The target is a response regulatory domain-containing protein from Burkholderiaceae.

Target sequence: MPRLEKQLQDQRVMVVEDDYLVALALSSLLEEAGASVVGPISRAQEAVTLIEEGKEHIDAAILDVDLNGEKSYAVADALASRRIRFVFATGYGADAVAQPYRHYPRCQKPFDHQALFRALMAQGN

Starting binder sequence: SDQLRRRRAILARMEGWADEYLAAEREISKMGDPEEGGRQYAAVTKELGKPARKLRRQLAAVDAEQ

Predicted complex (target, then binder):
């Protein structure tokens, strides 16, 4: 669809996801929509380091709530402290987000791609 | 070179794999029955996971020849 191709034009989107399948598919989807992918990164500490170093420009991020069995809240905190908007990606069943983090936007897998793009481009945090 | 050609072929197959995954995800996300959608999503990720891991291993092997 033409609108997919341009909806994220020139956006640099960080992908933090430990599942290789999902990371590869998300990267392809974002690139088709005109974005550049930062990552994908599969480990929370690597993501935090990259965000805190501030050497990469990041417009938005997609952040899996669960990374290798741990919650990704440290990454969320790093993104928020740099005022980088992000959306949580949740698995099927969608109720695993701790109360202090429930105000961030969330998209459940399998993604509705248009809803994901809208969440990435919305003002937030 | 022959390595470069093989590398490009593997990358093209990975892109084709991603297209297949995204098409399936798009169709599943339209489903009105969340229980059936969840089952089909699990099935698609299981079916596509094996060839994706194989492609990743093949790419790593080609790159290690350098």
């Amino acid at each position: 669809m033409p609108r997919l191709e341009k909806q994220l034009q020139d956006q640099r989107v960080m992908v933090v996801e430990d599942d290789y399948l999902v990371a590869l598919a998300l990267s392809s989807l974002l690139e088709e929509a005109g974005a550049s992918v930062v990552g994908p990164i599969s480990r929370a500490q690597e993501a935090v380091t990259l965000i805190e170093e501030g050497k990469e420009h990041i417009d938005a991020a997609i952040l899996d709530v669960d990374l290798n069995g741990e919650k990704s809240y440290a990454v969320a905190d790093a993104l928020a402290s740099r005022r980088i908007r992000f959306v949580f990606a949740t698995g099927y069943g969608a109720d695993a987000v701790a109360q202090p983090y429930r105000h961030y936007p969330r998209c459940q897998k399998p993604f509705d791609h248009q809803a994901l793009f809208r969440a990435l481009m919305a003002q937030g945090n | 070179s022959d390595q470069l050609r093989r590398r490009r072929a593997i990358l093209a197959r990975m892109e084709g794999w991603a297209d297949e995954y995204l098409a399936a995800e798009r169709e599943i996300s339209k489903m009105g029955d969340p229980e059936e959608g969840g089952r089909q999503y699990a099935a698609v990720t299981k079916e596509l996971g094996k060839p994706a891991r194989k492609l990743r291993r093949q790419l790593a092997a080609v790159d290690a020849e350098q």

However plausible they look, the structures and binding effects described here are computed predictions, not measurements.

## Trial 1

Is the D19F+P34W+R56N version a better binder than the starting design?

Prediction: No, it is expected to be poorer. In the starting design, the backbone of binder Pro34 hydrogen-bonds to target Tyr92, and binder Arg56 rests against target Tyr20. Binder Asp19 lies near the like charge of target Glu32, so replacing it might seem helpful. The variant cannot be placed reliably on the target, however, and no one mutation can be blamed. The starting design remains the incumbent, the best so far.

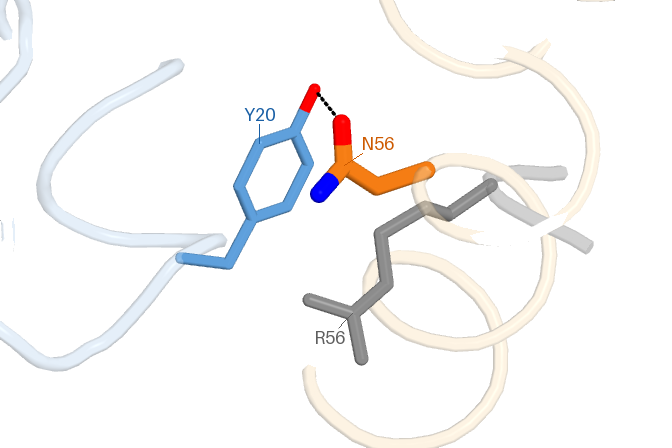
R56N beside target Tyr20, with the old side chain in gray, the new one in orange and the target in blue. Only one of the repeated predictions is pictured each time, with dashes for its possible hydrogen bonds; the description keeps to bonds found in a majority of the models.

## Trial 2

Evaluate L22A: better binder, worse binder, or equivalent?

Prediction: A far worse binder, as modelled. Leu22, on the binder's first helix, packs against target Ala25, Leu29 and His113. With alanine there, no dependable binding arrangement emerges. A lone methyl group is probably too small to cover this largely nonpolar patch.

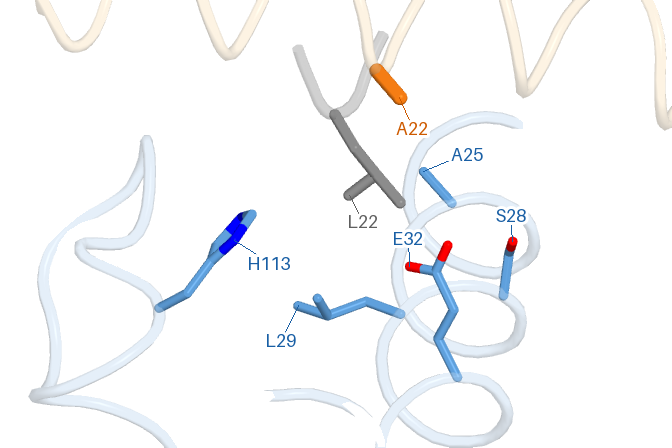
L22A with target Ala25, Ser28, Leu29, Glu32 and His113.

## Trial 3

If we introduce E35Y, should we expect the binder to improve?

Prediction: No, expect a decline. Glu35, on the binder's second helix, only grazes target Tyr92. Two tyrosine rings can stack in principle, but this variant's position on the target is uncertain. So light an original contact does not explain the loss.

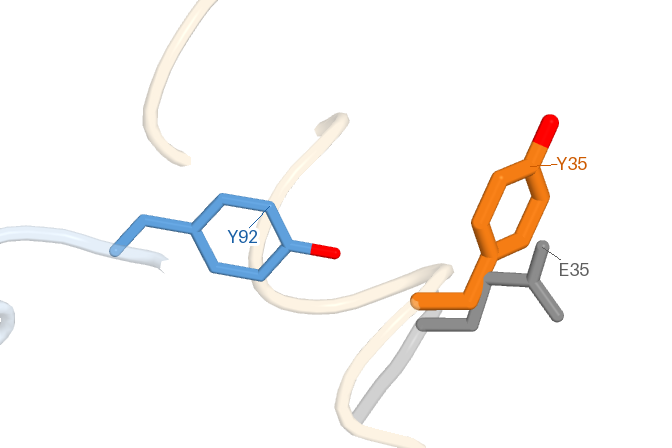
E35Y near target Tyr92.

## Trial 4

Does L22D make a better binder than the incumbent?

Prediction: No, it is predicted to be much poorer. The packing of binder Leu22 on target Ala25, Leu29 and His113 again gives way to an uncertain complex. Aspartate is short, and its charge is costly to bury. Together with the alanine result, this suggests that the position needs a sizeable hydrophobic side chain.

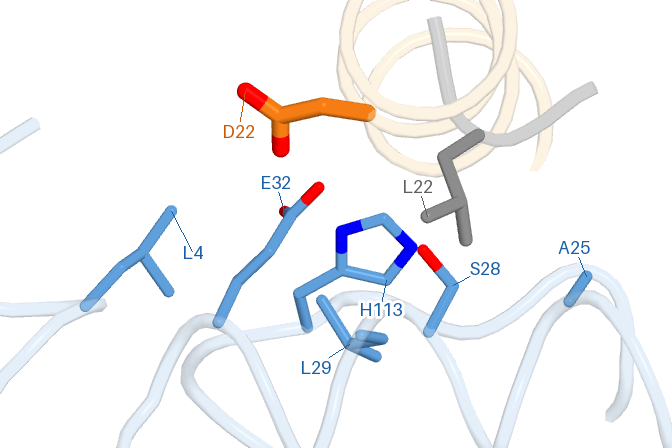
L22D laid onto the earlier design's pose, among target residues including Ala25, Leu29, Glu32 and His113.

## Trial 5

How does I28L+G49S compare: better, worse, or equivalent?

Prediction: Better in computed binding. Binder Leu28 packs against target Pro110, as isoleucine does, and binder Ser29 now joins it. Where binder Gly49 has no consistent contact, serine forms a hydrogen bond to target Asp19. A hydroxyl is a good partner for a carboxylate, although the gain could come from either mutation. Both are carried forward in the new incumbent.

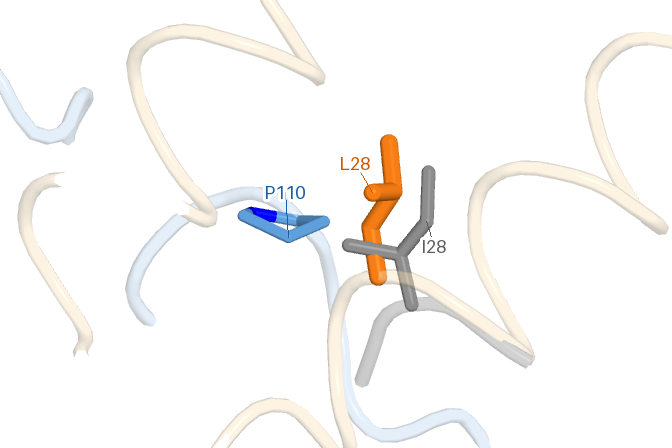
I28L beside target Pro110.

## Trial 6

Should we expect Y41A to improve the binder?

Prediction: No, expect weaker binding. Binder Tyr41 lies against target Lys109 and Pro110, whereas alanine reaches only Pro110. Binder Ala42 picks up a contact with target Tyr92, but this apparently cannot make up for the nonpolar surface lost with the ring. The incumbent stands.

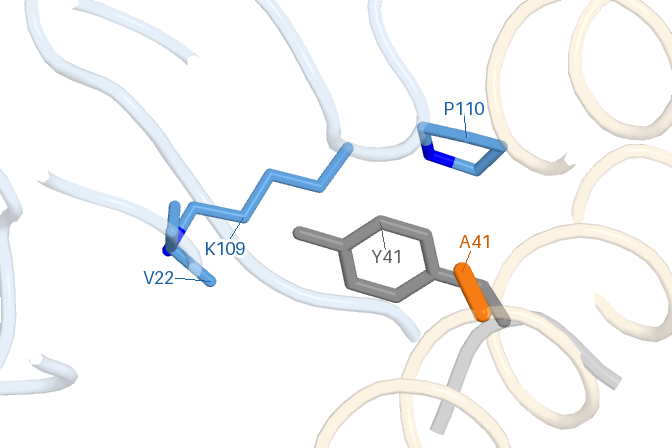
Y41A with target Val22, Lys109 and Pro110.

## Trial 7

Is the G37A version a better binder than the incumbent?

Prediction: Yes, it is predicted to be far better. Binder Gly37 hardly reaches target Pro110, while alanine packs against the ring. Elsewhere, binder Glu35 settles against target Tyr92, and binder Ser29 leaves Pro110. The added methyl plausibly fills a small gap, and alanine may also steady the second helix, since it favors helical structure more than glycine does. G37A joins the incumbent.

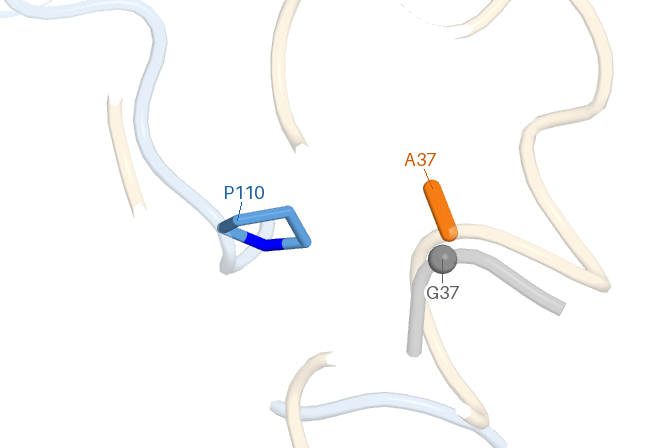
G37A next to target Pro110.

## Trial 8

Evaluate R56Q: better binder, worse binder, or equivalent?

Prediction: About equivalent in modelled binding. Arginine and glutamine at binder position 56 both lean on target Tyr20. The contact seems to need no positive charge, perhaps because either side chain can lay its methylene groups against the ring. The incumbent keeps Arg56.

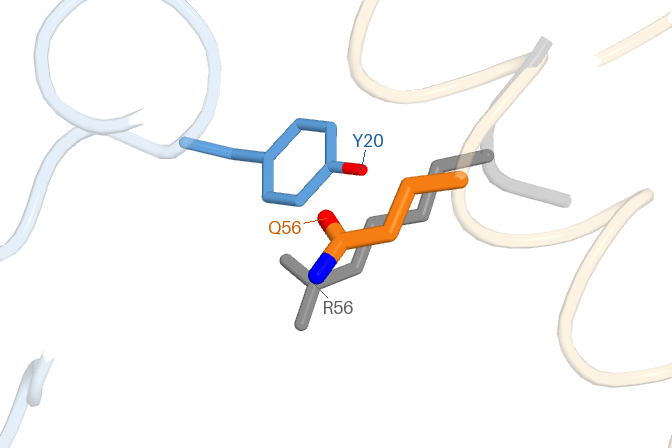
R56Q beside target Tyr20.

## Trial 9

If we introduce A18V, should we expect the binder to improve?

Prediction: Yes, improvement is expected. Binder Val18 meets the same target residues as alanine, Leu24 and Ala25, and its two extra carbons probably fit more snugly against this hydrophobic helix face. Binder Ser29 also gains a contact with target Asp112, while binder Leu22 and Glu35 lose theirs with target Leu29 and Tyr92, respectively. A18V is carried forward.

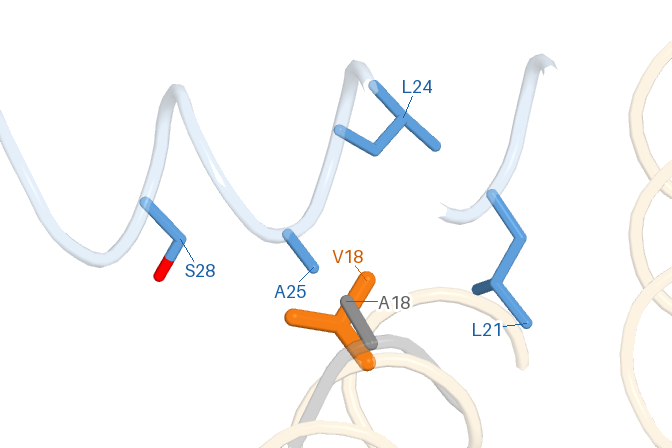
A18V with target Leu21, Leu24, Ala25 and Ser28.

## Trial 10

Would the E25R+S29A+G38R version bind better than the incumbent?

Prediction: No, it is expected to be far poorer. In the incumbent, binder Glu25 packs against target Pro110 and Phe111 and hydrogen-bonds to the Phe111 backbone and to His113. Binder Ser29 touches target Asp112, and binder Gly38 skims target Tyr92 and Pro110. The variant has no trustworthy placement. Replacing a hydrogen-bond acceptor with a positively charged donor at position 25 is a likely cause, but crowding at 38 or the change at 29 could contribute.

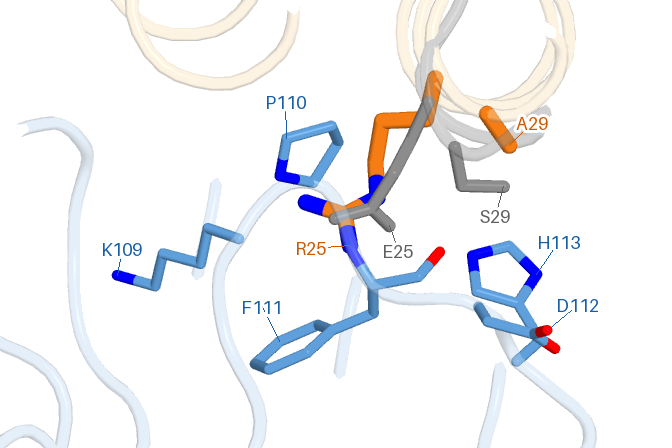
E25R and S29A laid onto the earlier design's pose, with target Lys109 through His113.

## Trial 11

Is A37Q better, worse, or equivalent?

Prediction: Worse in computed binding. Glutamine at binder position 37 still packs against target Pro110, so the contacts alone do not explain the drop. A reasonable inference is that the space beside the proline ring suits a compact nonpolar group better than a long polar one. Ala37 stays.

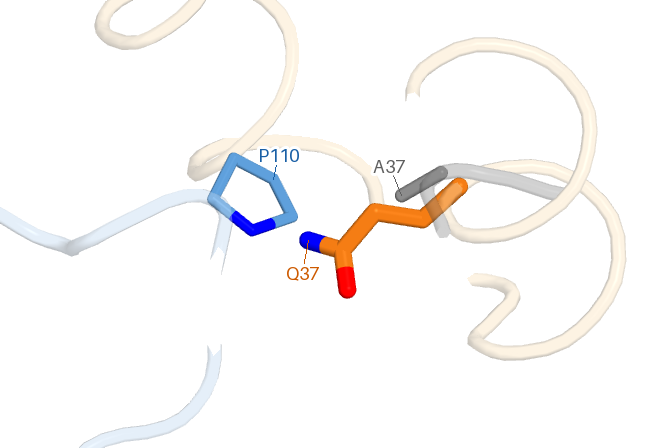
A37Q next to target Pro110.

## Trial 12

Should we expect an improvement from E25Y?

Prediction: No, expect a decline. Binder Tyr25 packs against target Pro110, Phe111 and His113 and keeps the hydrogen bond to the Phe111 backbone, but lacks glutamate's bond to His113. Binder Arg26 and Ser29 also lose touch with target His113 and Asp112, respectively, although binder Leu22 regains target Leu29. Aromatic packing appears to be a poor substitute for a carboxylate that engages both partners.

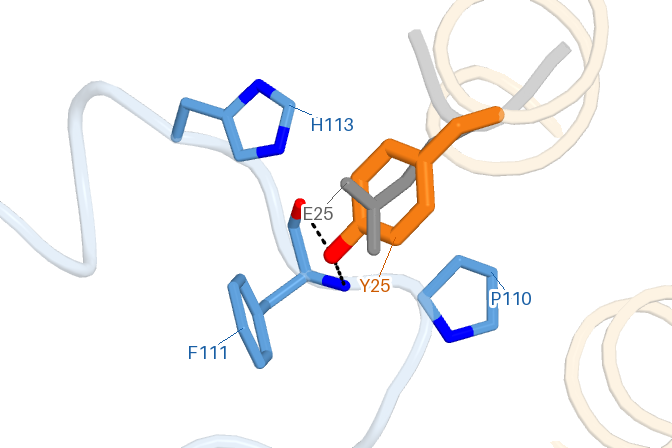
E25Y with target Pro110, Phe111 and His113.

## Trial 13

Is the L28W+R39M+S49M version a better binder than the incumbent?

Prediction: No, it is modelled as much poorer. Binder Trp28 and Met39 keep their predecessors' contacts with target Pro110 and Tyr92, respectively. Binder Met49, however, merely brushes target Asp19, and serine's hydrogen bond is gone. Target Leu21 trades binder Tyr21 for Trp17, binder Leu22 reaches target Leu29, and binder Ser29 bonds to the backbone of target Phe111. The lost serine bond and the added bulk are both plausible causes, which this trial cannot separate.

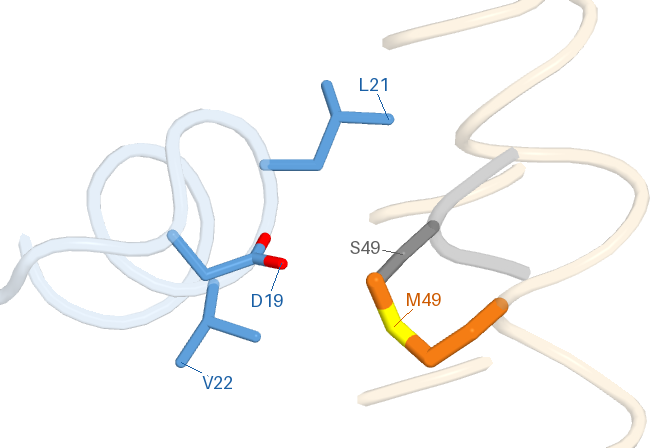
S49M with target Asp19, Leu21 and Val22.

## Trial 14

Evaluate E15R+W17Y+Y41M: better binder, worse binder, or equivalent?

Prediction: A better binder, as modelled. Before and after, binder position 15 has no lasting target contact and position 17 only grazes target Leu21. Binder Met41 keeps target Pro110 but gives up Lys109, and binder Ser29 leaves target Asp112. These contacts do not account for the gain. Methionine may supply nonpolar bulk that alanine lacks at 41, but no mutation can be credited individually. All three enter the incumbent.

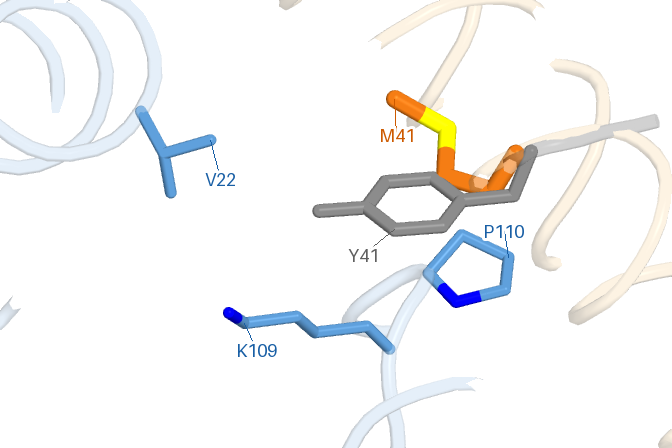
Y41M with target Val22, Lys109 and Pro110.

## Trial 15

If we introduce Y21F, should we expect the binder to improve?

Prediction: No, expect no meaningful change. Either ring at binder position 21 covers target Leu21, Val22 and Ala25. These partners are all nonpolar, which may be why the hydroxyl makes so little difference. The incumbent retains Tyr21.

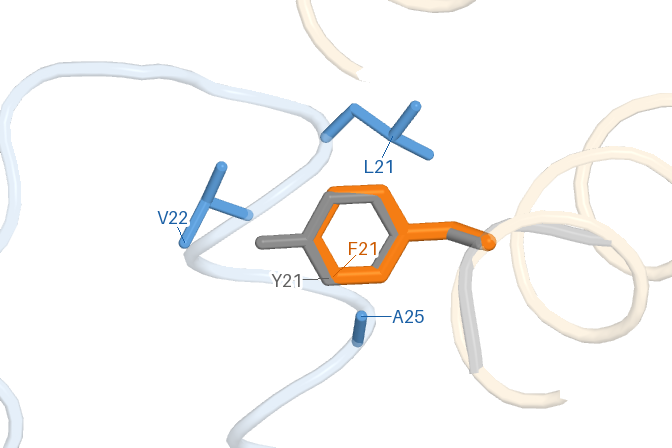
Y21F with target Leu21, Val22 and Ala25.

## Trial 16

Does L22H+E25Q+S49D make a better binder than the incumbent?

Prediction: No, a far poorer one is predicted. Binder His22 keeps leucine's contact with target Ala25 and adds a hydrogen bond to its backbone. Binder Gln25 still bonds to the backbone of target Phe111, a residue that binder Ser29 now touches, but both Gln25 and binder Arg26 lose target His113. Binder Asp49 replaces the hydrogen bond to target Asp19 with a like charge. Repulsion and the lost bonds probably hurt, though each mutation's share is unknown.

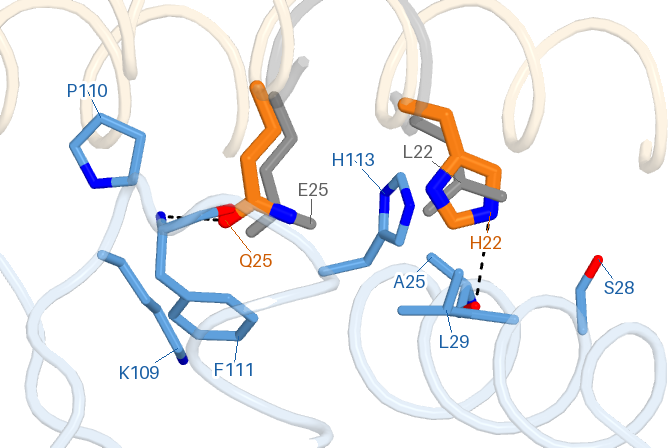
E25Q and L22H among target residues including Ala25, Leu29, Pro110, Phe111 and His113.

## Trial 17

How does A37I+A42I+R56K compare: better, worse, or equivalent?

Prediction: Far worse in computed binding. Binder Ile37 still meets target Pro110 and binder Lys56 still meets target Tyr20, but binder Ile42 loses alanine's contact with target Tyr92. Binder Glu25, Arg26 and Leu28 stop packing against target Phe111, His113 and Pro110, respectively, while binder Leu22 gains target Leu29. The bulky isoleucines may wedge the binder away from the target loop, though neither is tested alone.

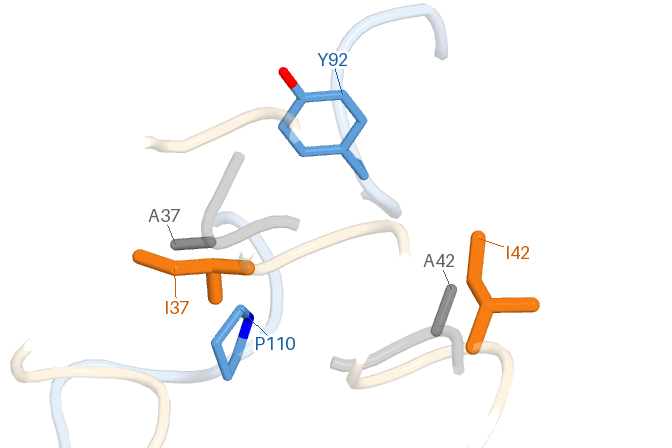
A37I and A42I with target Tyr92 and Pro110.

## Trial 18

Should we expect E25P to improve the binder?

Prediction: No, expect a steep decline. Binder Pro25 touches only target Pro110, losing glutamate's hydrogen bonds to Phe111 and His113, and the binder shifts. Its Arg26 leaves target His113, and its Leu28 and Ser29 leave Pro110. Binder Arg15 forms a salt bridge with target Glu32, and binder Tyr21 and Leu22 reach target Pro110 and Leu29, respectively, without offsetting the loss. Proline may also distort the first helix.

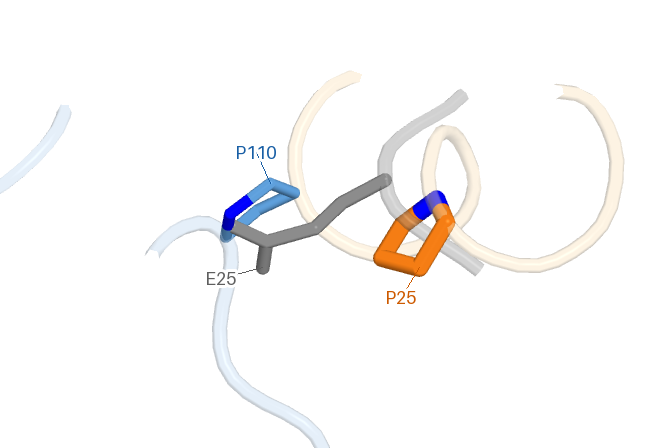
E25P beside target Pro110, with the old binder laid onto the new pose.

## What the predictions favor

The best design overall is the incumbent from trial 14. It carries E15R+W17Y+A18V+I28L+G37A+Y41M+G49S and is predicted to bind far better than the starting design, with a confidently modelled interface.

Final binder sequence: SDQLRRRRAILARMRGYVDEYLAAERELSKMGDPEEAGRQMAAVTKELSKPARKLRRQLAAVDAEQ

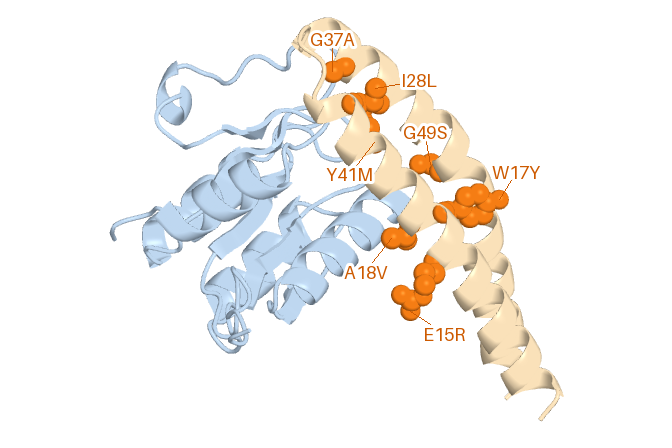
The whole final complex, with the target in pale blue, the binder in pale orange and side chains that differ from the start as orange spheres.

Along the target helix bearing Tyr20 to Ala25, the predictions favor hydrophobic cover: valine over alanine at binder position 18, leucine at 22, and either tyrosine or phenylalanine at 21. Binder Met14, Leu48 and Ala52 complete this surface, and arginine or glutamine at 56 serves about equally against target Tyr20.

At target Pro110 to His113, they favor glutamate at binder position 25, bonding to both the Phe111 backbone and His113. Around Pro110, they prefer a small alanine at binder position 37 and more bulk than alanine at 41. Binder Leu28 and Met41 fit beside that proline, and binder Ser49 offers a hydroxyl to target Asp19, although each is supported only in combination with other mutations. Binder Arg39 and Ala42 cover target Tyr92.

The predictions argue against alanine or aspartate at binder position 22, against replacing Glu25, and against tyrosine at 35 or glutamine at 37. With less certainty, because the evidence comes from combined mutations, they also disfavor bulky branched side chains at 37 and 42, and a large or negatively charged one at 49.